# Tuning a nanobody against a DUF2442 domain-containing protein

The target, a DUF2442 domain-containing protein from Pseudomonadota: MKLRQFEQQQNYIFGLTFANGEFIETDLTPLIKDHVNATELASARIDQDWGCLEFKDGAVDIEPDTLYKWAKSHISPPH

The starting binder, a nanobody of 118 residues: QVKLEESGGGLVQAGGSLRLSCAASGRVSILKKMGWFRQTPGKERELVAAIRLITGSTHYADSVKGRFTISRDNAKSTVYLQMNSLKPEDTAVYYCAARDKKTGLDYWGPGTQVTVSS

Folding the sequences together gives this model.
């Protein structure tokens, strides 16, 4: 699964748009808070090569499949 | 620094298999993940597979899921790409890449050619 775009909603809450058209809001705190402080969240970008969501120029990153699985677990499962 | 060296590329018939190896040398303890990319002339490089070196977590491009398997041997600082059920569309130069766990700097190998004939 590819991440198409992201939007920081507030603090560690991100809106994520995936290549399949799904938009999912999720809390990234458990994944990155120990490594990315609140002011560093503004460094968020999608890596052009790896496709990961990354912070701090790539020092912290989340794999696209991990990100999708995390986001889906905070939303109602498919019916 | 870190140096990456690919091996195992070559010519194979469609439906065949190849196993690529990428040996990392130098300061390999600084790496958090390694992966394989591929590129055909005139196209952008695409991620094929990645593995996190500590956890063993993997990620695959949709076009190779079920056919390719990435694995690691941390004692040898080496990752492998087992490529099964090869198709002509898999023909490309395959590059090994690795990412520094603190800086996010990427290291790249020189590439190895894989050619799949019908």
């Amino acid at each position: 699964m590819k991440l198409r775009q992201f939007e920081q909603q507030q603090n560690y809450i991100f809106g994520l748009t995936f290549a399949n058209g799904e938009f999912i809001e999720t809390d990234l705190t458990p994944l990155i808070k120990d490594h990315v402080n609140a002011t560093e969240l503004a460094s968020a970008r999608i890596d052009q090569d790896w496709g990961c969501l990354e912070f701090k120029d790539g020092a912290v990153d989340i794999e696209p499949d991990t990100l999708y699985k995390w986001a889906k677990s905070h939303i109602s499962p498919p019916h | 620094q870190v140096k990456l060296e690919e091996s195992g590329g070559g010519l194979v018939q469609a439906g065949g298999s190849l196993r690529l190896s990428c040996a990392a040398s130098g300061r390999v303890s600084i790496l958090k993940k390694m992966g394989w990319f591929r590129q055909t002339p005139g196209k952008e490089r695409e991620l094929v597979a990645a593995i996190r070196l500590i956890t063993g977590s993997t990620h695959y491009a949709d076009s190779v899921k079920g056919r390719f398997t990435i694995s690691r041997d941390n004692a040898k600082s080496t990752v492998y790409l087992q490529m099964n059920s090869l198709k002509p569309e898999d023909t490309a130069v395959y590059y090994c890449a690795a990412r520094d766990k603190k800086t996010g700097l990427d290291y790249w190998g020189p590439g190895t050619q894989v050619t799949v004939s019908s």

The site is an acidic stretch of the target, running from D47 to D65 and including the aromatic W50. Residues are numbered sequentially along each chain, not by an antibody scheme. All structures and binding effects here are computed, not measured.

Each step mutates the parent sequence, meaning the best design so far, and is compared with it. Mutations always refer to the binder.

## Step 1: R99K and T103L

In CDR3, R99 forms salt bridges with target D47, E54 and D61 and rests against W50, while T103 grazes target D57 and A59. What happens with lysine and leucine in their places?

The modelled interaction gets weaker. K99 keeps target D47 and W50 but loses E54 and D61, and L103 only brushes target D57. Lysine's compact amine probably cannot span the acids as arginine's broad guanidinium does, though L103 may contribute.

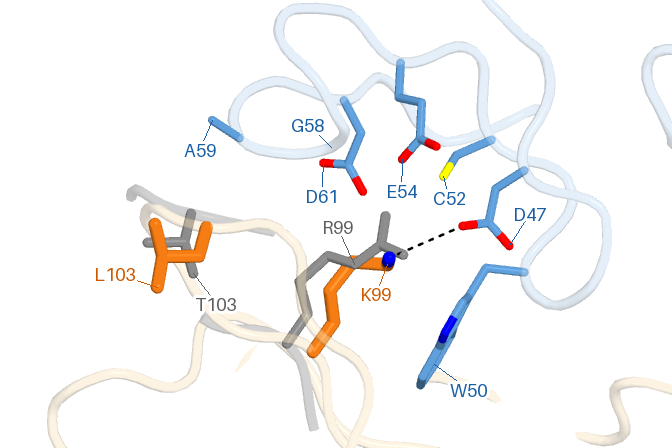
R99K and T103L near target D47, W50, E54 and D61, with old side chains gray, new ones orange and target residues blue. Dashes in these pictures mark polar contacts in a single prediction; the text follows the consensus of the predictions, so the two can differ.

## Step 2: R52F and G104T

R52 in CDR2 pairs with target D61 and E63, also hydrogen-bonding to the D61 backbone and lying against E63. G104 skims target D57, G58 and A59. How does the complex respond?

The pair is predicted to be strongly deleterious, and no reliable binding pose emerges. Phenylalanine cannot form salt bridges, and threonine restricts a flexible glycine position, so either could be responsible.

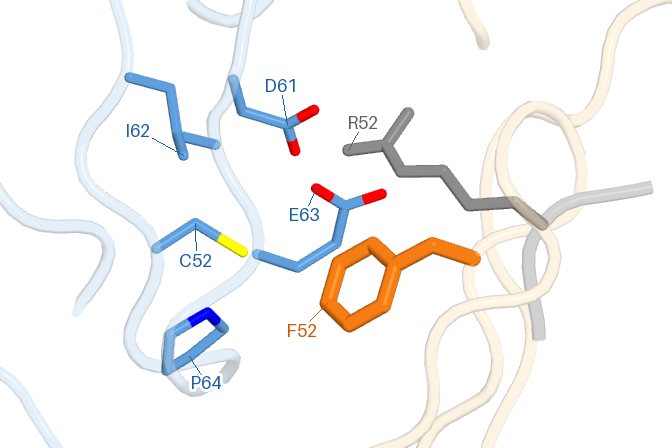
R52F beside target D61, E63 and P64.

## Step 3: T103I and D106T

T103 lightly touches target D57 and A59. D106 hydrogen-bonds to and packs against target W50, but sits near the like-charged D47 and D49. What follows from these substitutions?

The modelled interaction gets much weaker, with the binder's placement uncertain. The contacts of D106 with target W50 may outweigh the repulsion, but T103I could also be at fault.

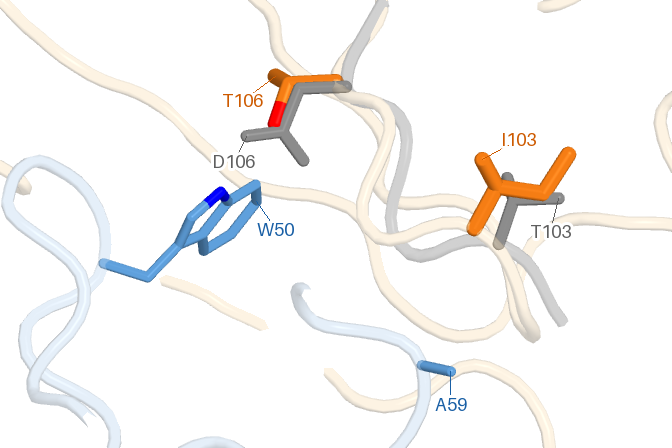
D106T and T103I overlaid on the parent pose, with target W50 and A59.

## Step 4: H59N and D100N

H59 in CDR2 lies against target P64 and D65 and hydrogen-bonds to D65. D100 has no persistent target contact. What does asparagine do at both positions?

The change is predicted to be beneficial, and both mutations enter the parent sequence. N59 packs along target E63, P64 and D65 and bonds to the D65 backbone, although binder R99 loses target D61. N100 stays out of contact. A better fit at 59 or less negative charge near an acidic target could explain the gain.

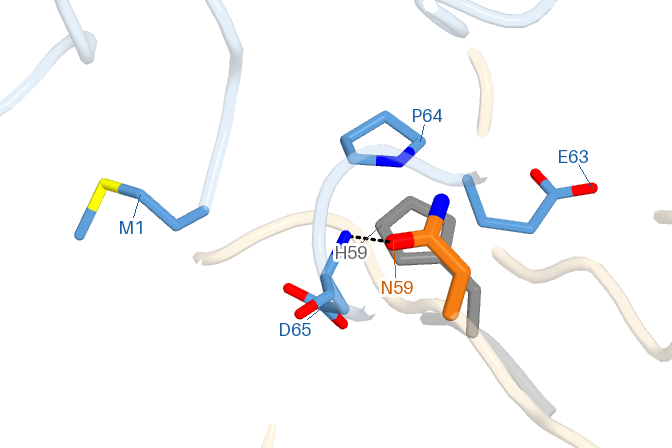
H59N beside target E63, P64 and D65.

## Step 5: R52W and N59H

R52 bridges target D61 and E63, and N59 lies along target E63 to D65. How do tryptophan and a restored histidine compare?

The modelled interaction weakens sharply. W52 packs against target D61, E63 and P64 and hydrogen-bonds to D61, while H59 contacts target P64 and D65. Salt bridges disappear at position 52, between binder K33 and target E63, and between binder K65 and target D65. Aromatic packing seems a poor exchange for charge pairing, though the histidine may share the cost.

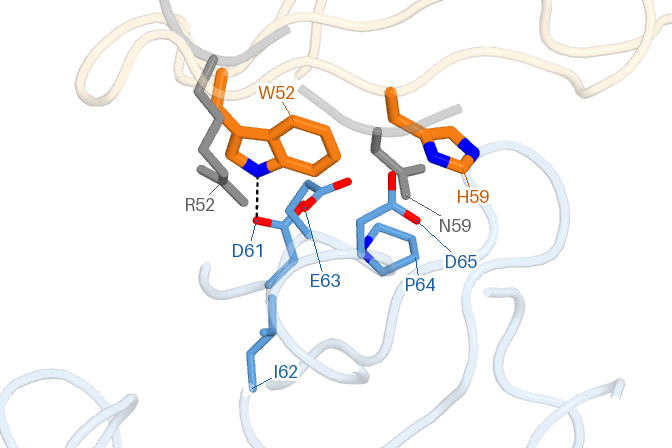
R52W and N59H near target D61, E63, P64 and D65.

## Step 6: T58L and N59Y

T58 just reaches target D65, whose backbone hydrogen-bonds to binder N59. What is the effect of larger side chains here?

A large loss is predicted. L58 makes no lasting contact, and Y59 retains only packing against target D65. Tyrosine may be too bulky to lie where asparagine does, but its effect is not separated from leucine's.

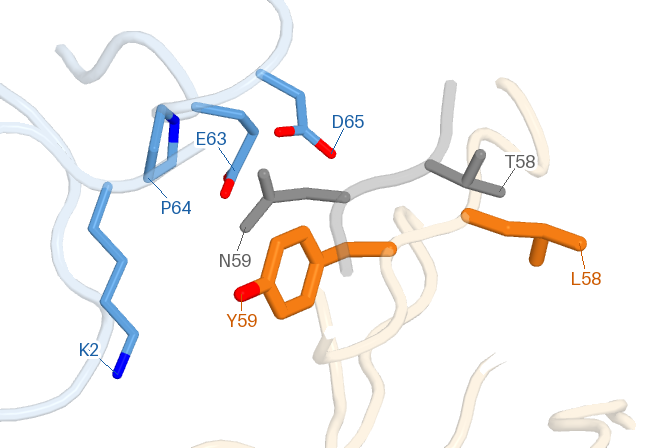
N59Y and T58L near target E63, P64 and D65.

## Step 7: A97I

A97 in CDR3 sits against target W50. How does a bigger hydrophobic residue fare?

This mutation is predicted to be deleterious. I97 still touches target W50, but the binder's framework W108 loses its packing against target D49. The branched side chain probably crowds a space that alanine already fills adequately.

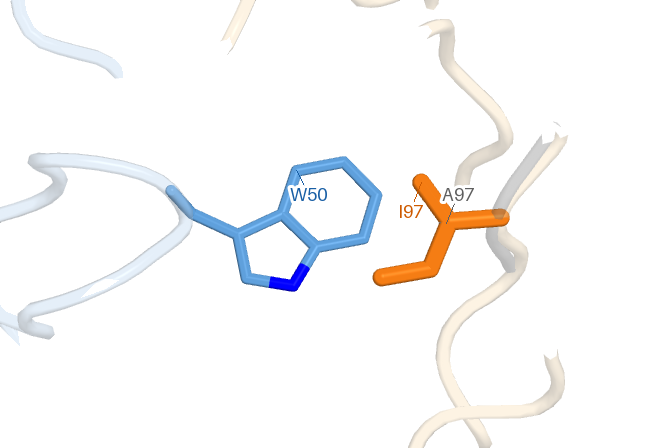
A97I next to target W50.

## Step 8: A50R

The binder's A50, in CDR2, also packs against target W50. What does arginine bring?

The modelled interaction gets stronger, so A50R is carried forward. R50 keeps the tryptophan contact and adds packing and a salt bridge with target E63. Its long chain apparently lines the ring while delivering charge to the acid. The gain comes even though binder R52 and N59 lose their hydrogen bonds to the target backbone, and N59 leaves target P64.

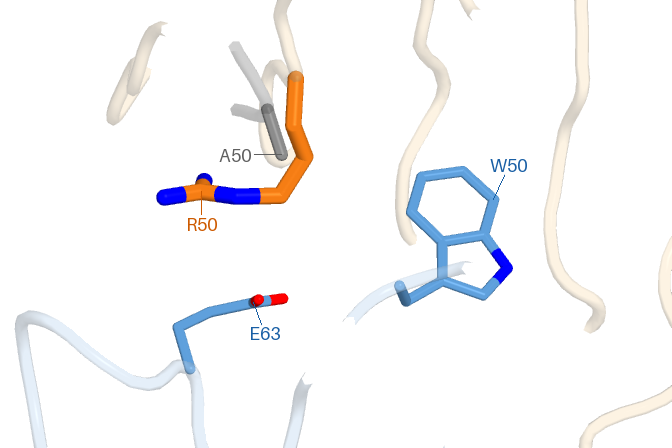
A50R with target W50 and E63.

## Step 9: K32Y and R52W

K32 in CDR1 hydrogen-bonds to the backbone of target G58 and A59 and pairs with D61. R52 pairs with target D61 and E63. What happens when both become aromatic?

The prediction is strongly deleterious, and the model finds no convincing pose. Removing positive charge from both these partners of target D61 is a plausible cause, though the individual costs are unknown.

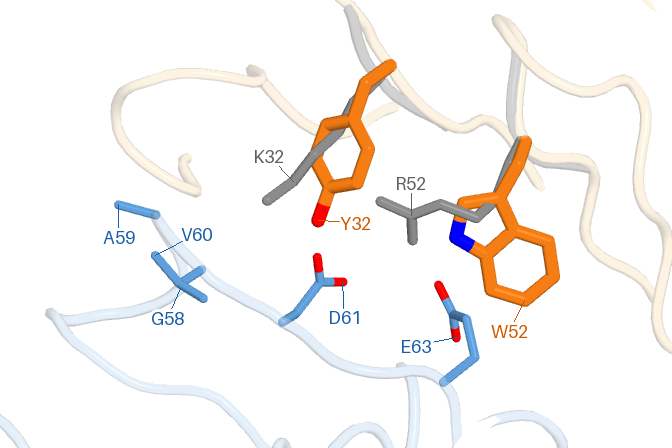
K32Y and R52W overlaid on the parent pose, with target G58, A59, D61 and E63.

## Step 10: K32M and R50A

K32 holds target G58, A59 and D61, while R50 reaches target W50 and E63. Where do methionine and alanine leave the interface?

The modelled interaction becomes far weaker. M32 merely grazes target D61, and A50 keeps only target W50, although binder N59 regains contacts with target E63 and D65. Methionine resembles lysine in shape but lacks its amine, so lost polar contacts at both positions probably matter.

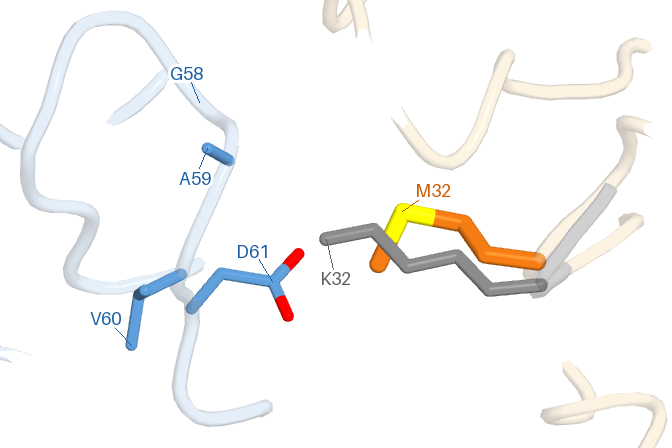
K32M beside target G58, A59 and D61.

## Step 11: R99V and T103I

R99 now bridges target D47 and E54 and touches W50. T103 skims target D57 to A59. How do branched hydrophobic residues perform?

They are predicted to be highly deleterious, leaving no trustworthy pose. Valine has neither the reach nor the charge to pair with the acids, which fits step 1. However, T103I also appears in step 3 and cannot be cleared.

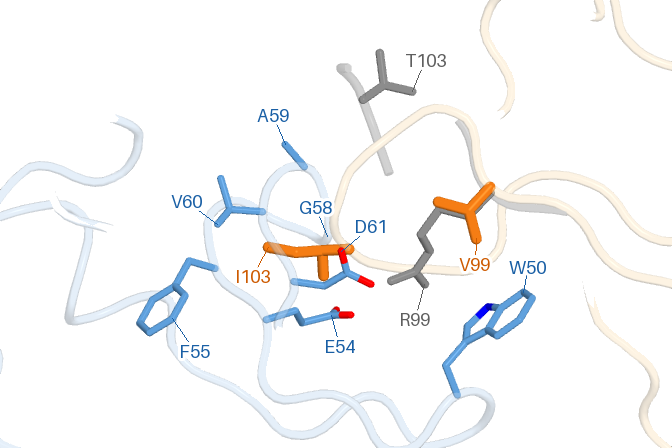
R99V and T103I overlaid on the parent pose, with target W50, E54, A59 and D61.

## Step 12: R50A and T103F

R50 packs against target W50 and pairs with E63, whereas T103 has only glancing contact with target D57 to A59. What is the net effect?

The modelled interaction gets weaker. A50 gives up target E63, and F103 only brushes target D57 and G58. Binder R52 and N59 recover some contacts, while binder W108 loses target D49. The missing salt bridge is a likely cause, consistent with step 8.

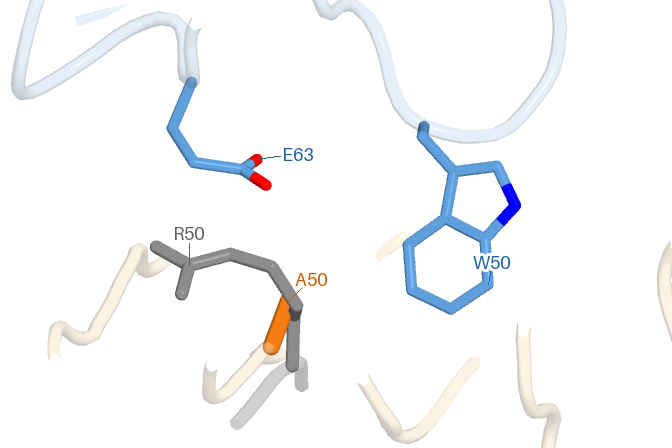
R50A with target W50 and E63.

## Step 13: K102E and L105K

In CDR3, K102 grazes target A59, and L105 has no stable target contact. What comes of rearranging the loop's charges?

The pair is predicted to be beneficial and joins the parent sequence. E102 still only grazes target A59, and K105 remains out of contact. Elsewhere, binder N59 gains packing against target D65, and binder R99 loses it against target W50. These contacts do not explain the improvement.

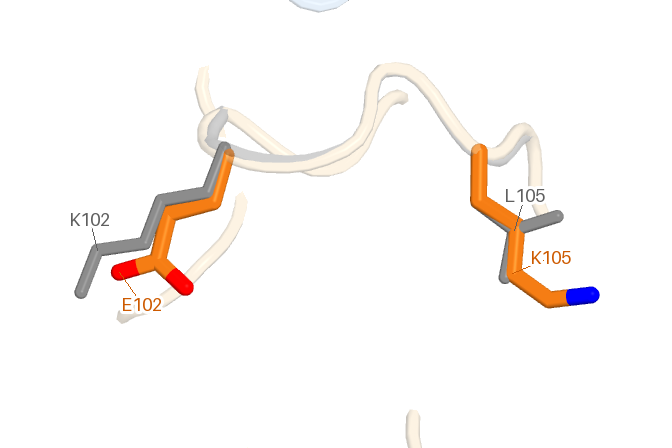
K102E and L105K, with no target residue close enough to be drawn.

## Step 14: R99Y

In this parent sequence, R99 forms salt bridges with target D47, E54 and D61. How does tyrosine serve there?

The modelled interaction gets much weaker, and no dependable pose is found. This lone mutation shows that position 99 matters in itself. Together with the lysine and valine variants, it suggests a need for arginine's charge and broad reach.

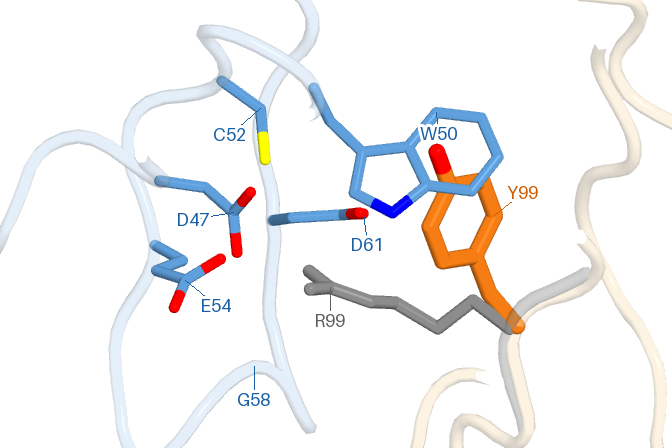
R99Y overlaid on the parent pose, with target D47, W50, E54 and D61.

## Step 15: K32R and R50F

K32 contacts target G58, A59 and D61. R50 lies against target W50 and now pairs with both E63 and D65. What do arginine and phenylalanine change?

The outcome is predicted to be strongly deleterious. R32 preserves the lysine's contacts, and F50 packs against target W50, C52 and E63 without any salt bridge. Binder K33 also loses target E63, and binder R99 loses target D61. Lost charge at 50 is the likelier cause, though R32 may disturb its neighbors.

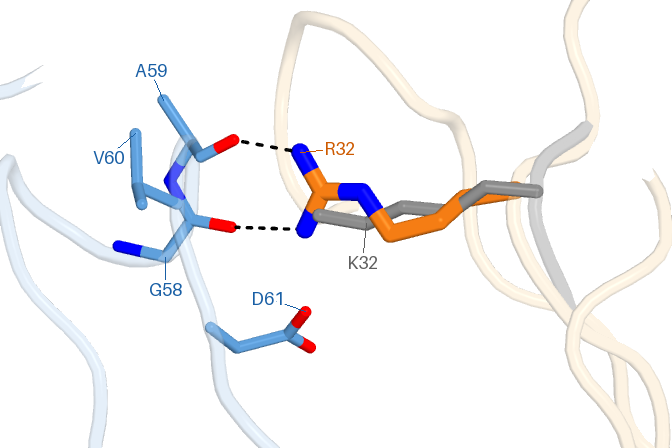
K32R beside target G58, A59 and D61.

## Step 16: R50A and N59H

R50 bridges target E63 and D65, and N59 rests against target D65. What happens when both return to their starting residues?

The modelled interaction weakens greatly. H59 packs against target P64 and D65 and hydrogen-bonds to D65, but A50 touches only target W50. Recovered contacts at binder R52 and R99 apparently cannot offset the missing salt bridges, and the histidine may add to the loss.

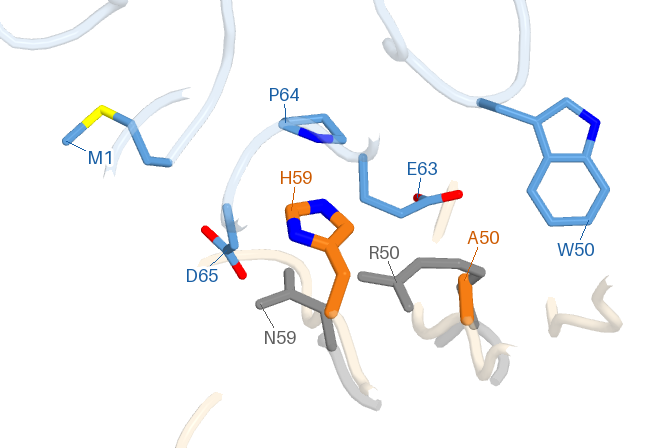
R50A and N59H near target W50, E63, P64 and D65.

## Step 17: G35S and E102D

G35 lightly touches target W50, and E102 grazes target A59. How does the design take these conservative substitutions?

They are predicted to be severely deleterious, with the pose left in doubt. Even serine might crowd the target's tryptophan, but an effect of E102D on the loop cannot be excluded.

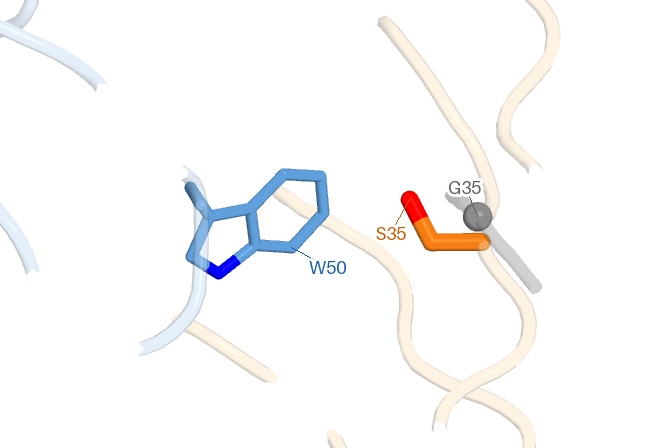
G35S next to target W50.

## The resulting design

The best design comes from step 13 and carries A50R, H59N, D100N, K102E and L105K. Its modelled interaction is much stronger than that of the starting binder, and its interface is predicted with confidence.

Its sequence: QVKLEESGGGLVQAGGSLRLSCAASGRVSILKKMGWFRQTPGKERELVARIRLITGSTNYADSVKGRFTISRDNAKSTVYLQMNSLKPEDTAVYYCAARNKETGKDYWGPGTQVTVSS

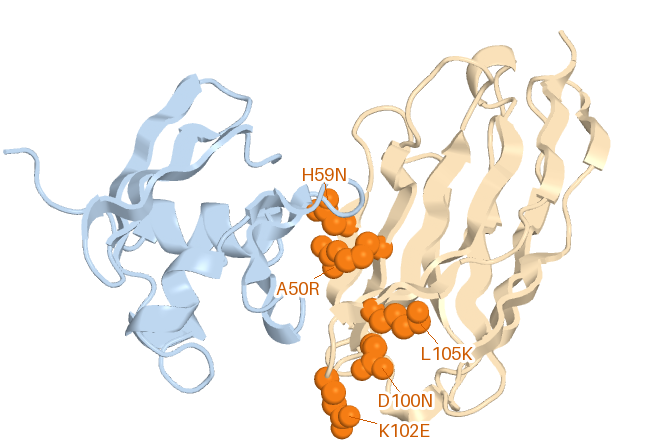
The final complex, with the target pale blue, the binder pale orange and side chains that differ from the start as orange spheres.

## What this target wants from a binder

The predictions favor positive side chains that reach the target's acids. Binder R99 spans target D47, E54 and D61, while binder R50 pairs with target E63 and D65. Binder K32, K33 and R52 converge on target D61, with K33 and R52 also reaching E63. The evidence is clearest for arginine at 50 and 99, each tested alone.

The models also favor a close fit around target W50, supplied by binder K33, F37, L47, R50, A97 and D106, with G35 nearby. The binder's framework F37, R45 and W108 meet target D49. Small residues at binder positions 35 and 97 and asparagine at 59 appear preferable, although only 97 is tested in isolation.

The predictions argue against trading the interface's positive charges for aromatic or aliphatic bulk, crowding target W50, or removing binder D106 merely because it lies near other acids. They favor keeping binder N100, E102 and K105, whose individual contributions remain unresolved.